Scientist: The target is the transcriptional regulator TetR C-terminal Firmicutes type domain-containing protein from Paenibacillus.

Target sequence: MTGILLIAQIVSSYPLSVRIFEEFSRHAEFLKIMFGTNGDLSYANRYKNFLAEQMIDKFSYLQPQDEKMHIPRDYLIAYMSSANFGILMHWLESGMKQTPQQMGRIMAQIINYGPIISSGLREK

Starting binder: MTKKELKRKFLRTMAKIFLRVVEEDAEEEDDDGDDGDDDDDDDIVVVDFMLIIKKLYRFFKKP

The predicted pose of the binder on its target:
């Protein structure tokens, strides 16, 4: 498996999601500064674009046929890259109150079931 | 620290993060050394690190 495909798996798999939270926590103070609103917003936007490109690669691998997608890929990817970054930044800025394992579960639930059902605001 | 130095530190930090995530270091990545600028290259790590750096650089080289 090439490193590029492996990076694309990071944004959608629970074990790799946990490892991402673990590694980000090791650099939390620096990353809060670089990604924060008081910093240069281009870092946050460039990181989101990096995530989006990894998702393009992954989704093209998982489903090569555009006509089988139930929603356009570009909207799905924009949603998932922004949500992924927003959840990460909130965790960092709020003091990392959940463990990386808890965050991996939160991310996986939201990604797989959507925010309304995963949160219990509505039943499946 | 200058703008250029911050950008370089950011890119190295991101590369270290993603390299550690994609490697099979299920057996305890020994001591990250953590001198910030240490090199840390293994045979497989070197190839993946350069690919990760190349991808990151593409998204962060623009002003």
């Amino acid at each position: 498996m090439t490193g590029i495909l492996l990076i694309a798996q990071i944004v959608s798999s629970y074990p790799l999601s946990v490892r991402i939270f673990e590694e980000f926590s090791r650099h939390a103070e620096f990353l809060k500064i670089m990604f924060g609103t008081n910093g240069d917003l281009s870092y946050a936007n460039r990181y989101k674009n990096f995530l989006a490109e990894q998702m393009i690669d992954k989704f093209s691998y998982l489903q090569p046929q555009d006509e089988k997608m139930h929603i356009p890929r570009d909207y799905l990817i924009a949603y998932m890259s922004s949500a992924n970054f927003g959840i990460l930044m909130h965790w960092l800025e709020s003091g990392m109150k959940q463990t990386p394992q808890q965050m991996g579960r939160i991310m996986a639930q939201i990604i797989n079931y959507g925010p309304i059902i995963s949160s219990g605001l509505r039943e499946k | 620290m200058t703008k250029k130095e911050l950008k370089r530190k950011f890119l190295r930090t991101m590369a270290k993060i993603f390299l550690r995530v994609v490697e099979e270091d299920a057996e305890e990545e020994d001591d990250d050394g953590d001198d910030g600028d240490d090199d840390d290259d293994d045979d497989i790590v070197v190839v993946d690190f350069m690919l990760i750096i190349k991808k990151l650089y593409r998204f962060f080289k623009k002003p």

Colleague: The structures and binding effects are all computed rather than measured, and could be mistaken.

Scientist: Is the binder mutant R20D+V21Q expected to keep, gain or lose binding?

Colleague: It is expected to lose binding. In the binder's first helix, R20 forms a salt bridge with target E23, and V21 rests against target R19 and I20. Aspartate would turn that attraction into repulsion, while glutamine is longer and more polar than valine. The mutant has no reliable pose, and either change could be responsible.

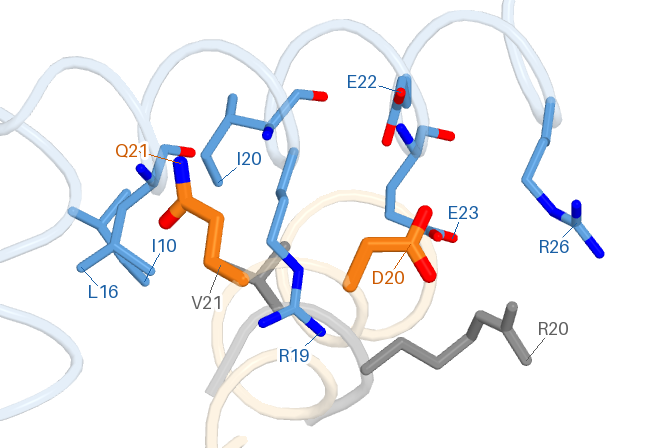
R20D+V21Q laid onto the earlier pose near target R19, I20 and E23, with old side chains gray, new ones orange and target residues blue. In every panel, a dashed line is a polar contact in that particular model; only those that persist from model to model count as bonds in the text.

Scientist: How does K9Y+F10L change affinity?

Colleague: It lowers predicted affinity, and the binder's placement becomes uncertain. In the first helix, K9 lies against target F30, while F10 nestles among target F30, L31, M34, F35 and Y43. Leucine may fill that hydrophobic patch less fully, though the bulky new tyrosine could also interfere.

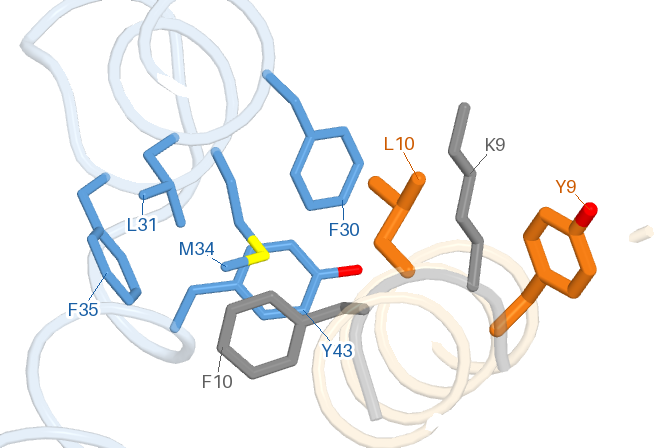
K9Y+F10L with target F30, L31, M34, F35 and Y43.

Scientist: Could K7V+V21E boost binding?

Colleague: No, predicted binding falls, with no dependable pose. Binder K7 only grazes target Y43, so it has little contact to lose. Glutamate at 21 might pair with target R19, but it also brings a charge beside the nonpolar target I20, which may cost more.

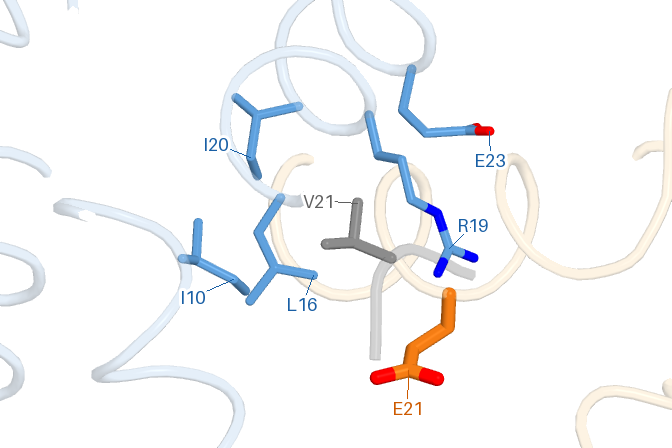
V21E laid onto the earlier pose near target L16, R19 and I20.

Scientist: Should F10Y+M14A keep, gain or lose binding?

Colleague: It is predicted to lose binding. Tyrosine adds a hydroxyl to binder F10's greasy surroundings, and alanine removes the reach that lets M14, a helical turn along, touch target Y47. Either could matter, and the model offers no trustworthy arrangement to tell them apart.

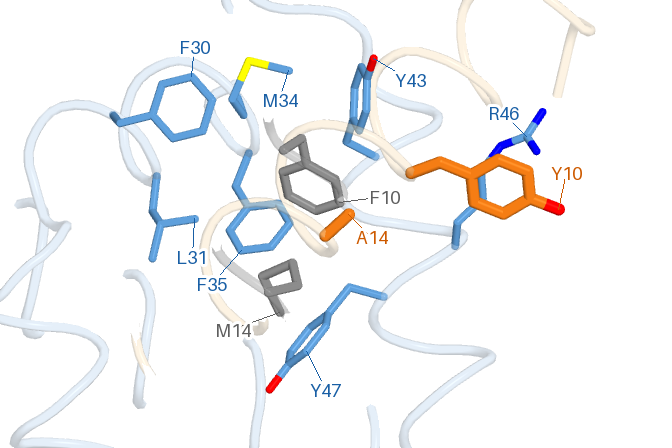
F10Y+M14A laid onto the earlier pose near target F35, Y43 and Y47.

Scientist: What does V21A+D48N do to affinity?

Colleague: It raises predicted affinity, making this the best design so far, and both replacements carry forward. Binder A21 keeps valine's contacts with target R19 and I20 and adds a backbone hydrogen bond to R19, perhaps because a smaller side chain allows a closer approach. In the second helix, D48 has no steady contact and the neutral N48 just brushes target G3. Binder K55 also gains a hydrogen bond to target Q54. Neither replacement can take sole credit.

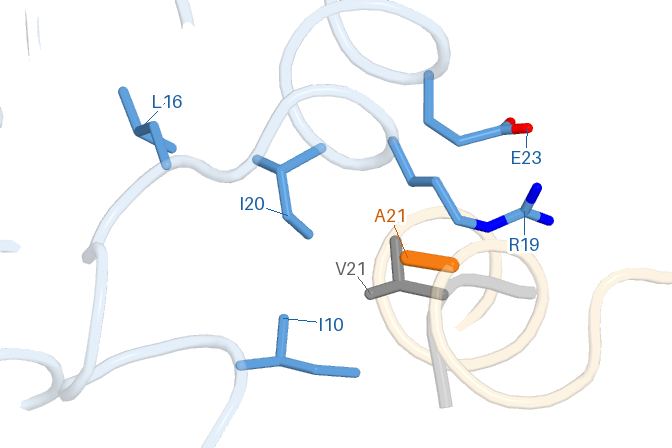
V21A with target L16, R19 and I20.

Scientist: Could E28Q+L56Q strengthen binding?

Colleague: No, it is predicted to bind more weakly than the best design so far, and finds no convincing pose. Binder E28 has no lasting target contact, but L56, in the second helix, leans on target F50. A polar amide is probably a poorer partner for that ring than leucine.

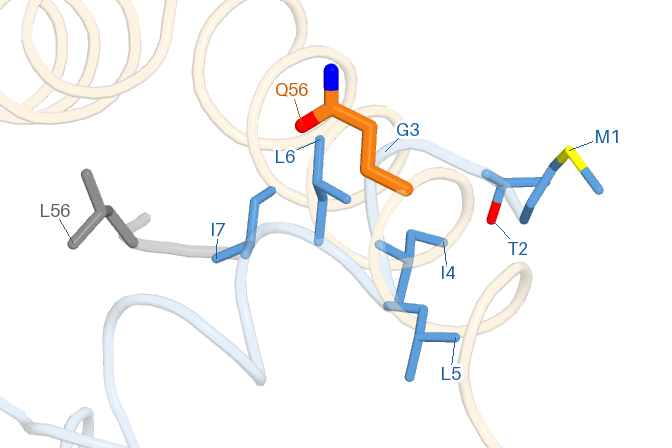
L56Q laid onto the earlier pose near target residues M1 through I7.

Scientist: Would I17M+F18M keep, gain or lose binding?

Colleague: It is expected to lose a great deal. In the first helix, I17 touches target E23, F24 and H27, and F18 touches target V11, I20, Y47 and F50. Methionines stay hydrophobic but trade branched and flat shapes for flexible chains, which may fit less well. With no reliable pose, I cannot say which matters.

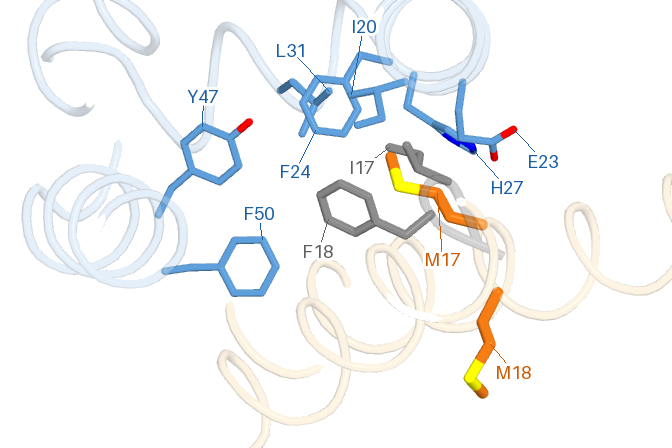
I17M+F18M with target I20, F24, H27, Y47 and F50.

Scientist: How does F10I+F59K affect affinity?

Colleague: It sharply lowers predicted affinity, leaving the pose unresolved. Isoleucine removes binder F10's ring from the patch around target F35. Near the end of the second helix, F59 lies against target N49, F50 and E53. Lysine could pair with E53, but gives up a broad nonpolar face. Losing rings on both helices plausibly explains the drop.

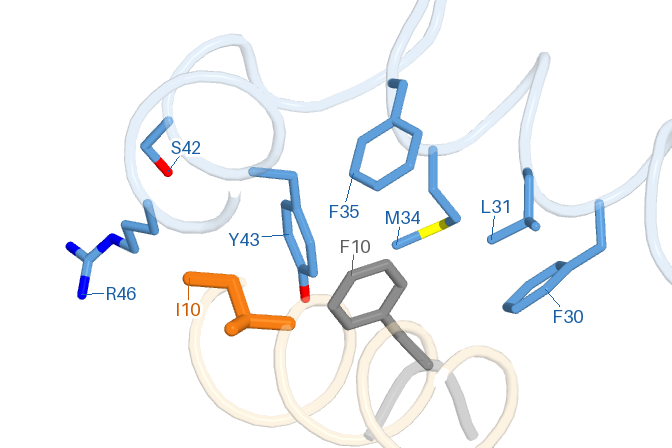
F10I laid onto the earlier pose near target F30, L31, M34 and F35.

Scientist: Could F18Q+I52F improve binding?

Colleague: Yes, predicted binding improves greatly. This becomes the best design so far, keeping both replacements alongside V21A+D48N. Binder Q18 gives up phenylalanine's contacts and has no steady partner. In the second helix, I52 touches target I7, whereas F52 meets target I20 and F50, both former neighbours of F18. The new ring may be taking over that hydrophobic surface from the other helix.

The pose shifts too. Binder K3 gains a salt bridge with target D40 and a backbone hydrogen bond to target Y43, and binder K7 settles against Y43. Meanwhile, binder F10 leaves target Y43, T13 leaves F30, and M14 leaves Y47. The gain belongs to the pair, since neither replacement appears alone.

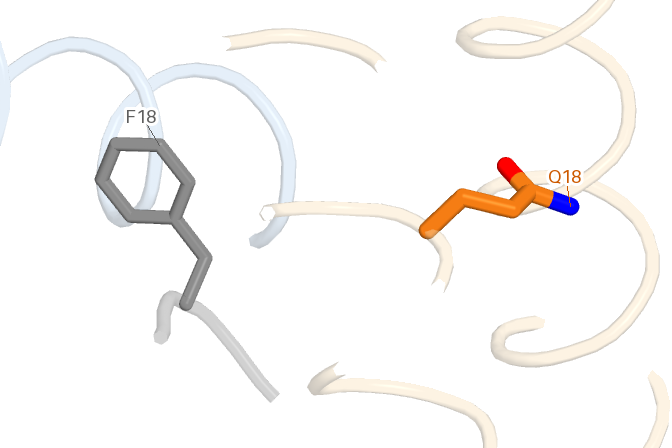
F18Q with the old binder laid onto the new pose and no target residue close enough to draw.

Scientist: Is D40A+F49A expected to keep, gain or lose binding?

Colleague: A large loss is expected, with no credible pose. Both sit in the binder's second helix, where D40 makes no steady target contact but F49 now covers target L16, R19, I20 and E23. Alanine would leave most of that surface bare, so F49A is the likelier cause.

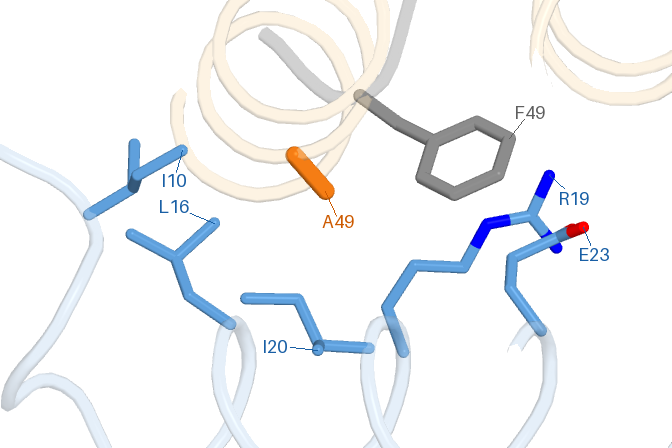
F49A with target L16, R19, I20 and E23.

Scientist: How does T13V+Y57R change affinity?

Colleague: It greatly lowers predicted affinity. In the first helix, V13 keeps threonine's contact with target H27 and adds target F30, while binder position 57 has no steady partner before or after. Those contacts don't explain the loss, but the pose moves. Binder F10, M14 and I17 regain target Y43, Y47 and F24, respectively, while K3 and K7 lose their hold on target D40 and Y43. That trade appears unfavorable.

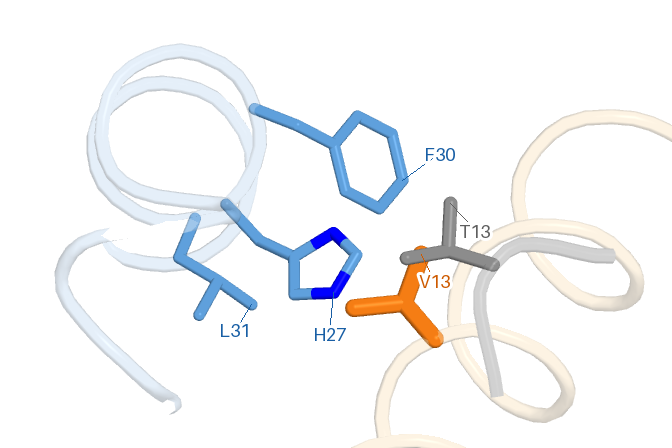
T13V with target H27, F30 and L31.

Scientist: Could E24S+D41E boost binding?

Colleague: No, predicted binding stays about level, and the best design so far is unchanged. Neither binder position, 24 in the first helix or 41 in the second, holds a target contact before or after, which probably explains the tolerance.

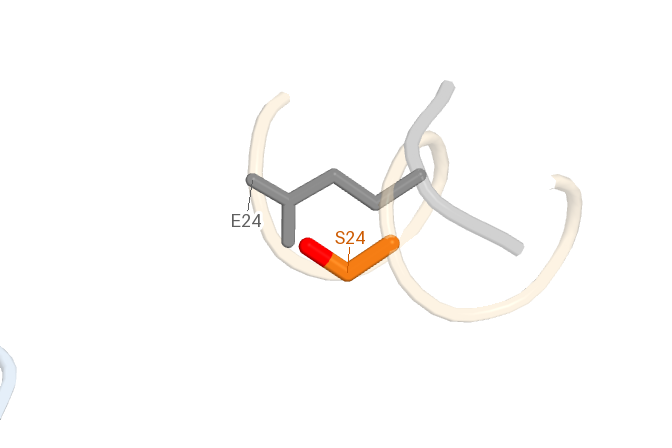
E24S, with no target residue close enough to draw.

Scientist: Does V45I+F60L keep, gain or lose binding?

Colleague: It is predicted to lose heavily and has no settled pose. In the second helix, V45 touches target P15, and F60 sits among target M34, F35, Y43, R46 and Y47, with a backbone hydrogen bond to R46. Leucine could keep that bond but may underfill the aromatic-rich site. The larger isoleucine might also crowd P15.

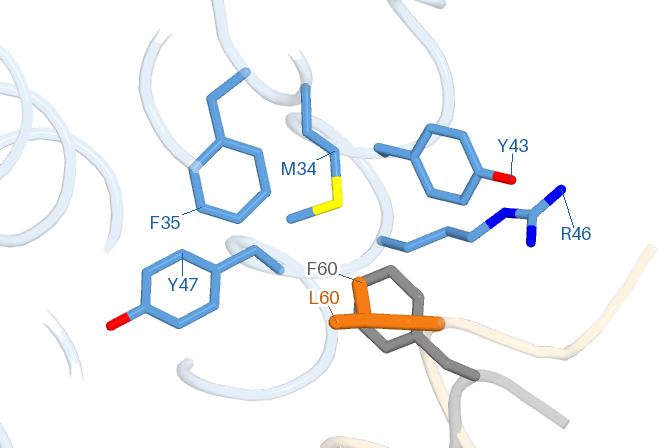
F60L with target M34, F35, Y43, R46 and Y47.

Scientist: What happens to affinity with K62W+P63W?

Colleague: Predicted affinity drops steeply. In the binder's terminal loop, K62 makes a backbone hydrogen bond to target R46, which P63 only skims. Bulky tryptophans and the loss of proline's rigidity may disturb this tail, though the mutant's pose is too uncertain to show it.

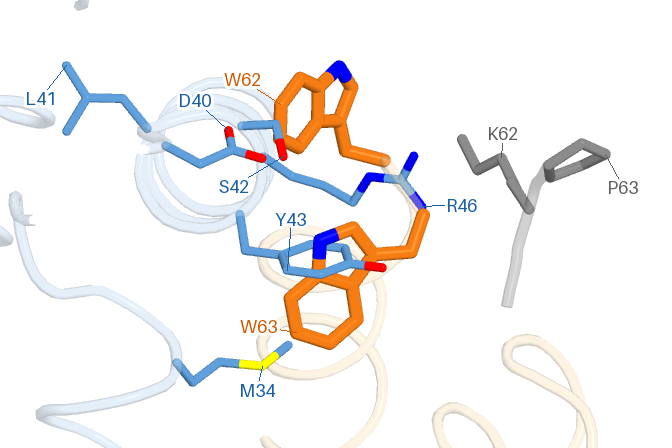
K62W+P63W laid onto the earlier pose near target D40, Y43 and R46.

Scientist: Could F49Y+L56F strengthen binding?

Colleague: No, predicted binding is much weaker. Binder Y49 loses all steady contact with the patch around target L16 and I20, perhaps because its hydroxyl is hard to bury there. Binder F56 keeps target F50 but loses leucine's contact with Y47. The pose shifts, bringing binder F10 to target Y43 and M14 to F24 and Y47, while K3 and K7 again let go of target D40 and Y43.

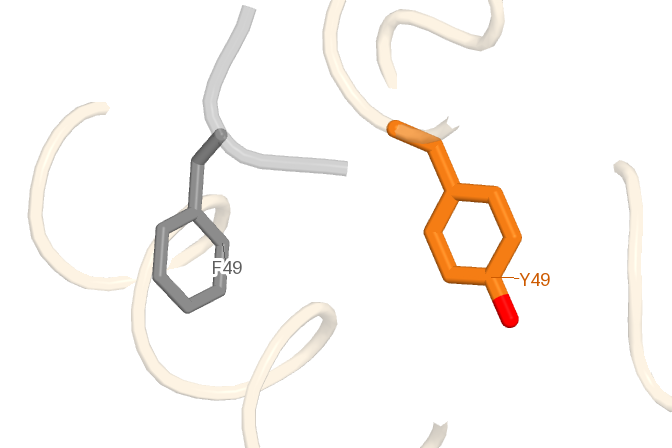
F49Y with the old binder laid onto the new pose and no target residue close enough to draw.

Scientist: Should F49A+K55D keep, gain or lose binding?

Colleague: A large loss is expected, without a dependable pose. Binder F49 again loses its ring, and aspartate replaces the long lysine chain that rests on target F50. Both F49A mutants fare badly with different partners, which points toward the ring without isolating it.

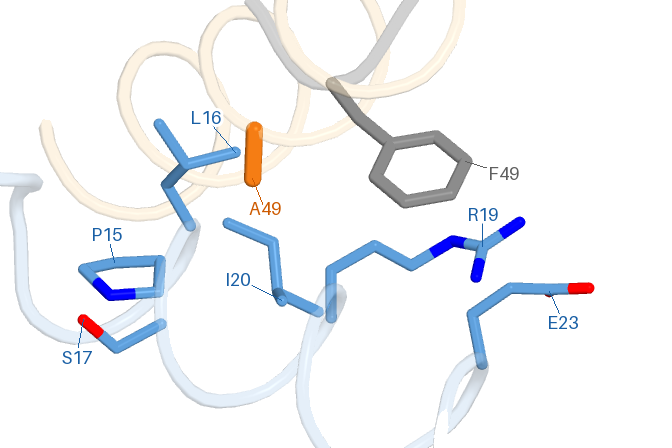
F49A laid onto the earlier pose near target L16, R19, I20 and E23.

Scientist: How does F52H+L56F change affinity?

Colleague: It lowers predicted affinity substantially. The smaller, more polar binder H52 keeps target F50 but loses I20, and binder F56 again keeps F50 but loses Y47. As the pose moves, binder F10, T13 and M14 gain target Y43, F30 and F24, respectively, but K3 loses D40 and Y43, and V45 loses P15. Histidine may be too polar here, although L56F, common to both recent shifted poses, could be responsible.

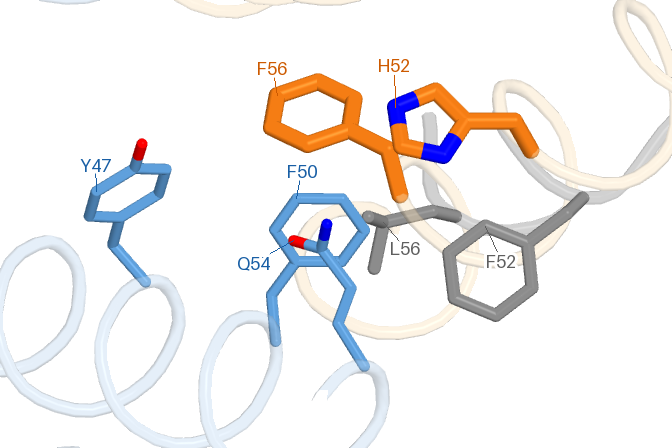
F52H+L56F with the old binder laid onto the new pose, near target Y47, F50 and Q54.

Scientist: Which design is best overall?

Colleague: The one carrying F18Q+V21A+D48N+I52F, which has a confidently modelled interface and far better predicted binding than the start.

Final binder: MTKKELKRKFLRTMAKIQLRAVEEDAEEEDDDGDDGDDDDDDDIVVVNFMLFIKKLYRFFKKP

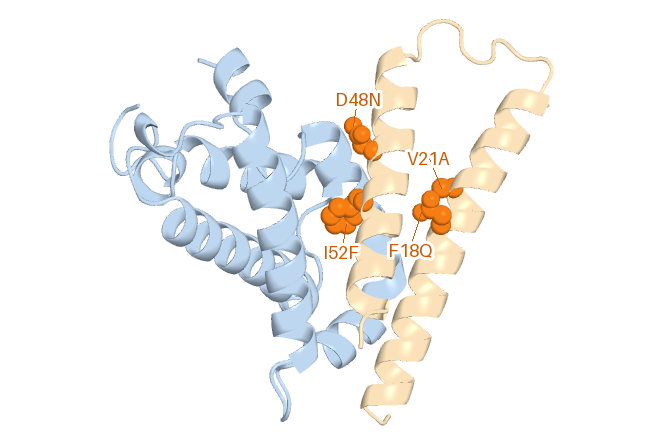
The whole final complex, with the target pale blue, the binder pale orange and side chains that differ from the start as orange spheres.

Scientist: What does this target want from a binder?

Colleague: The predictions favor phenylalanines spread over its hydrophobic surface: binder F10 against target F30, L31, M34 and F35; F49 against L16 and I20; F52 between I20 and F50; F59 against F50; and F60 beside Y43 and Y47. Leucine suits binder position 56, touching target Y47 and F50. Around that core, they favor positive side chains at binder 3 and 20, pairing with target D40 and E23, and backbone hydrogen bonds from binder 60 and 62 to target R46. Alanine suits binder 21, and glutamine is accepted at 18 when F52 is present.

The predictions disfavor shrinking those core rings or making them polar, long polar side chains at 21, a bulky tail, and shifts that pull binder K3 from target D40. Since every mutant pairs two replacements, these single-position preferences remain inferences.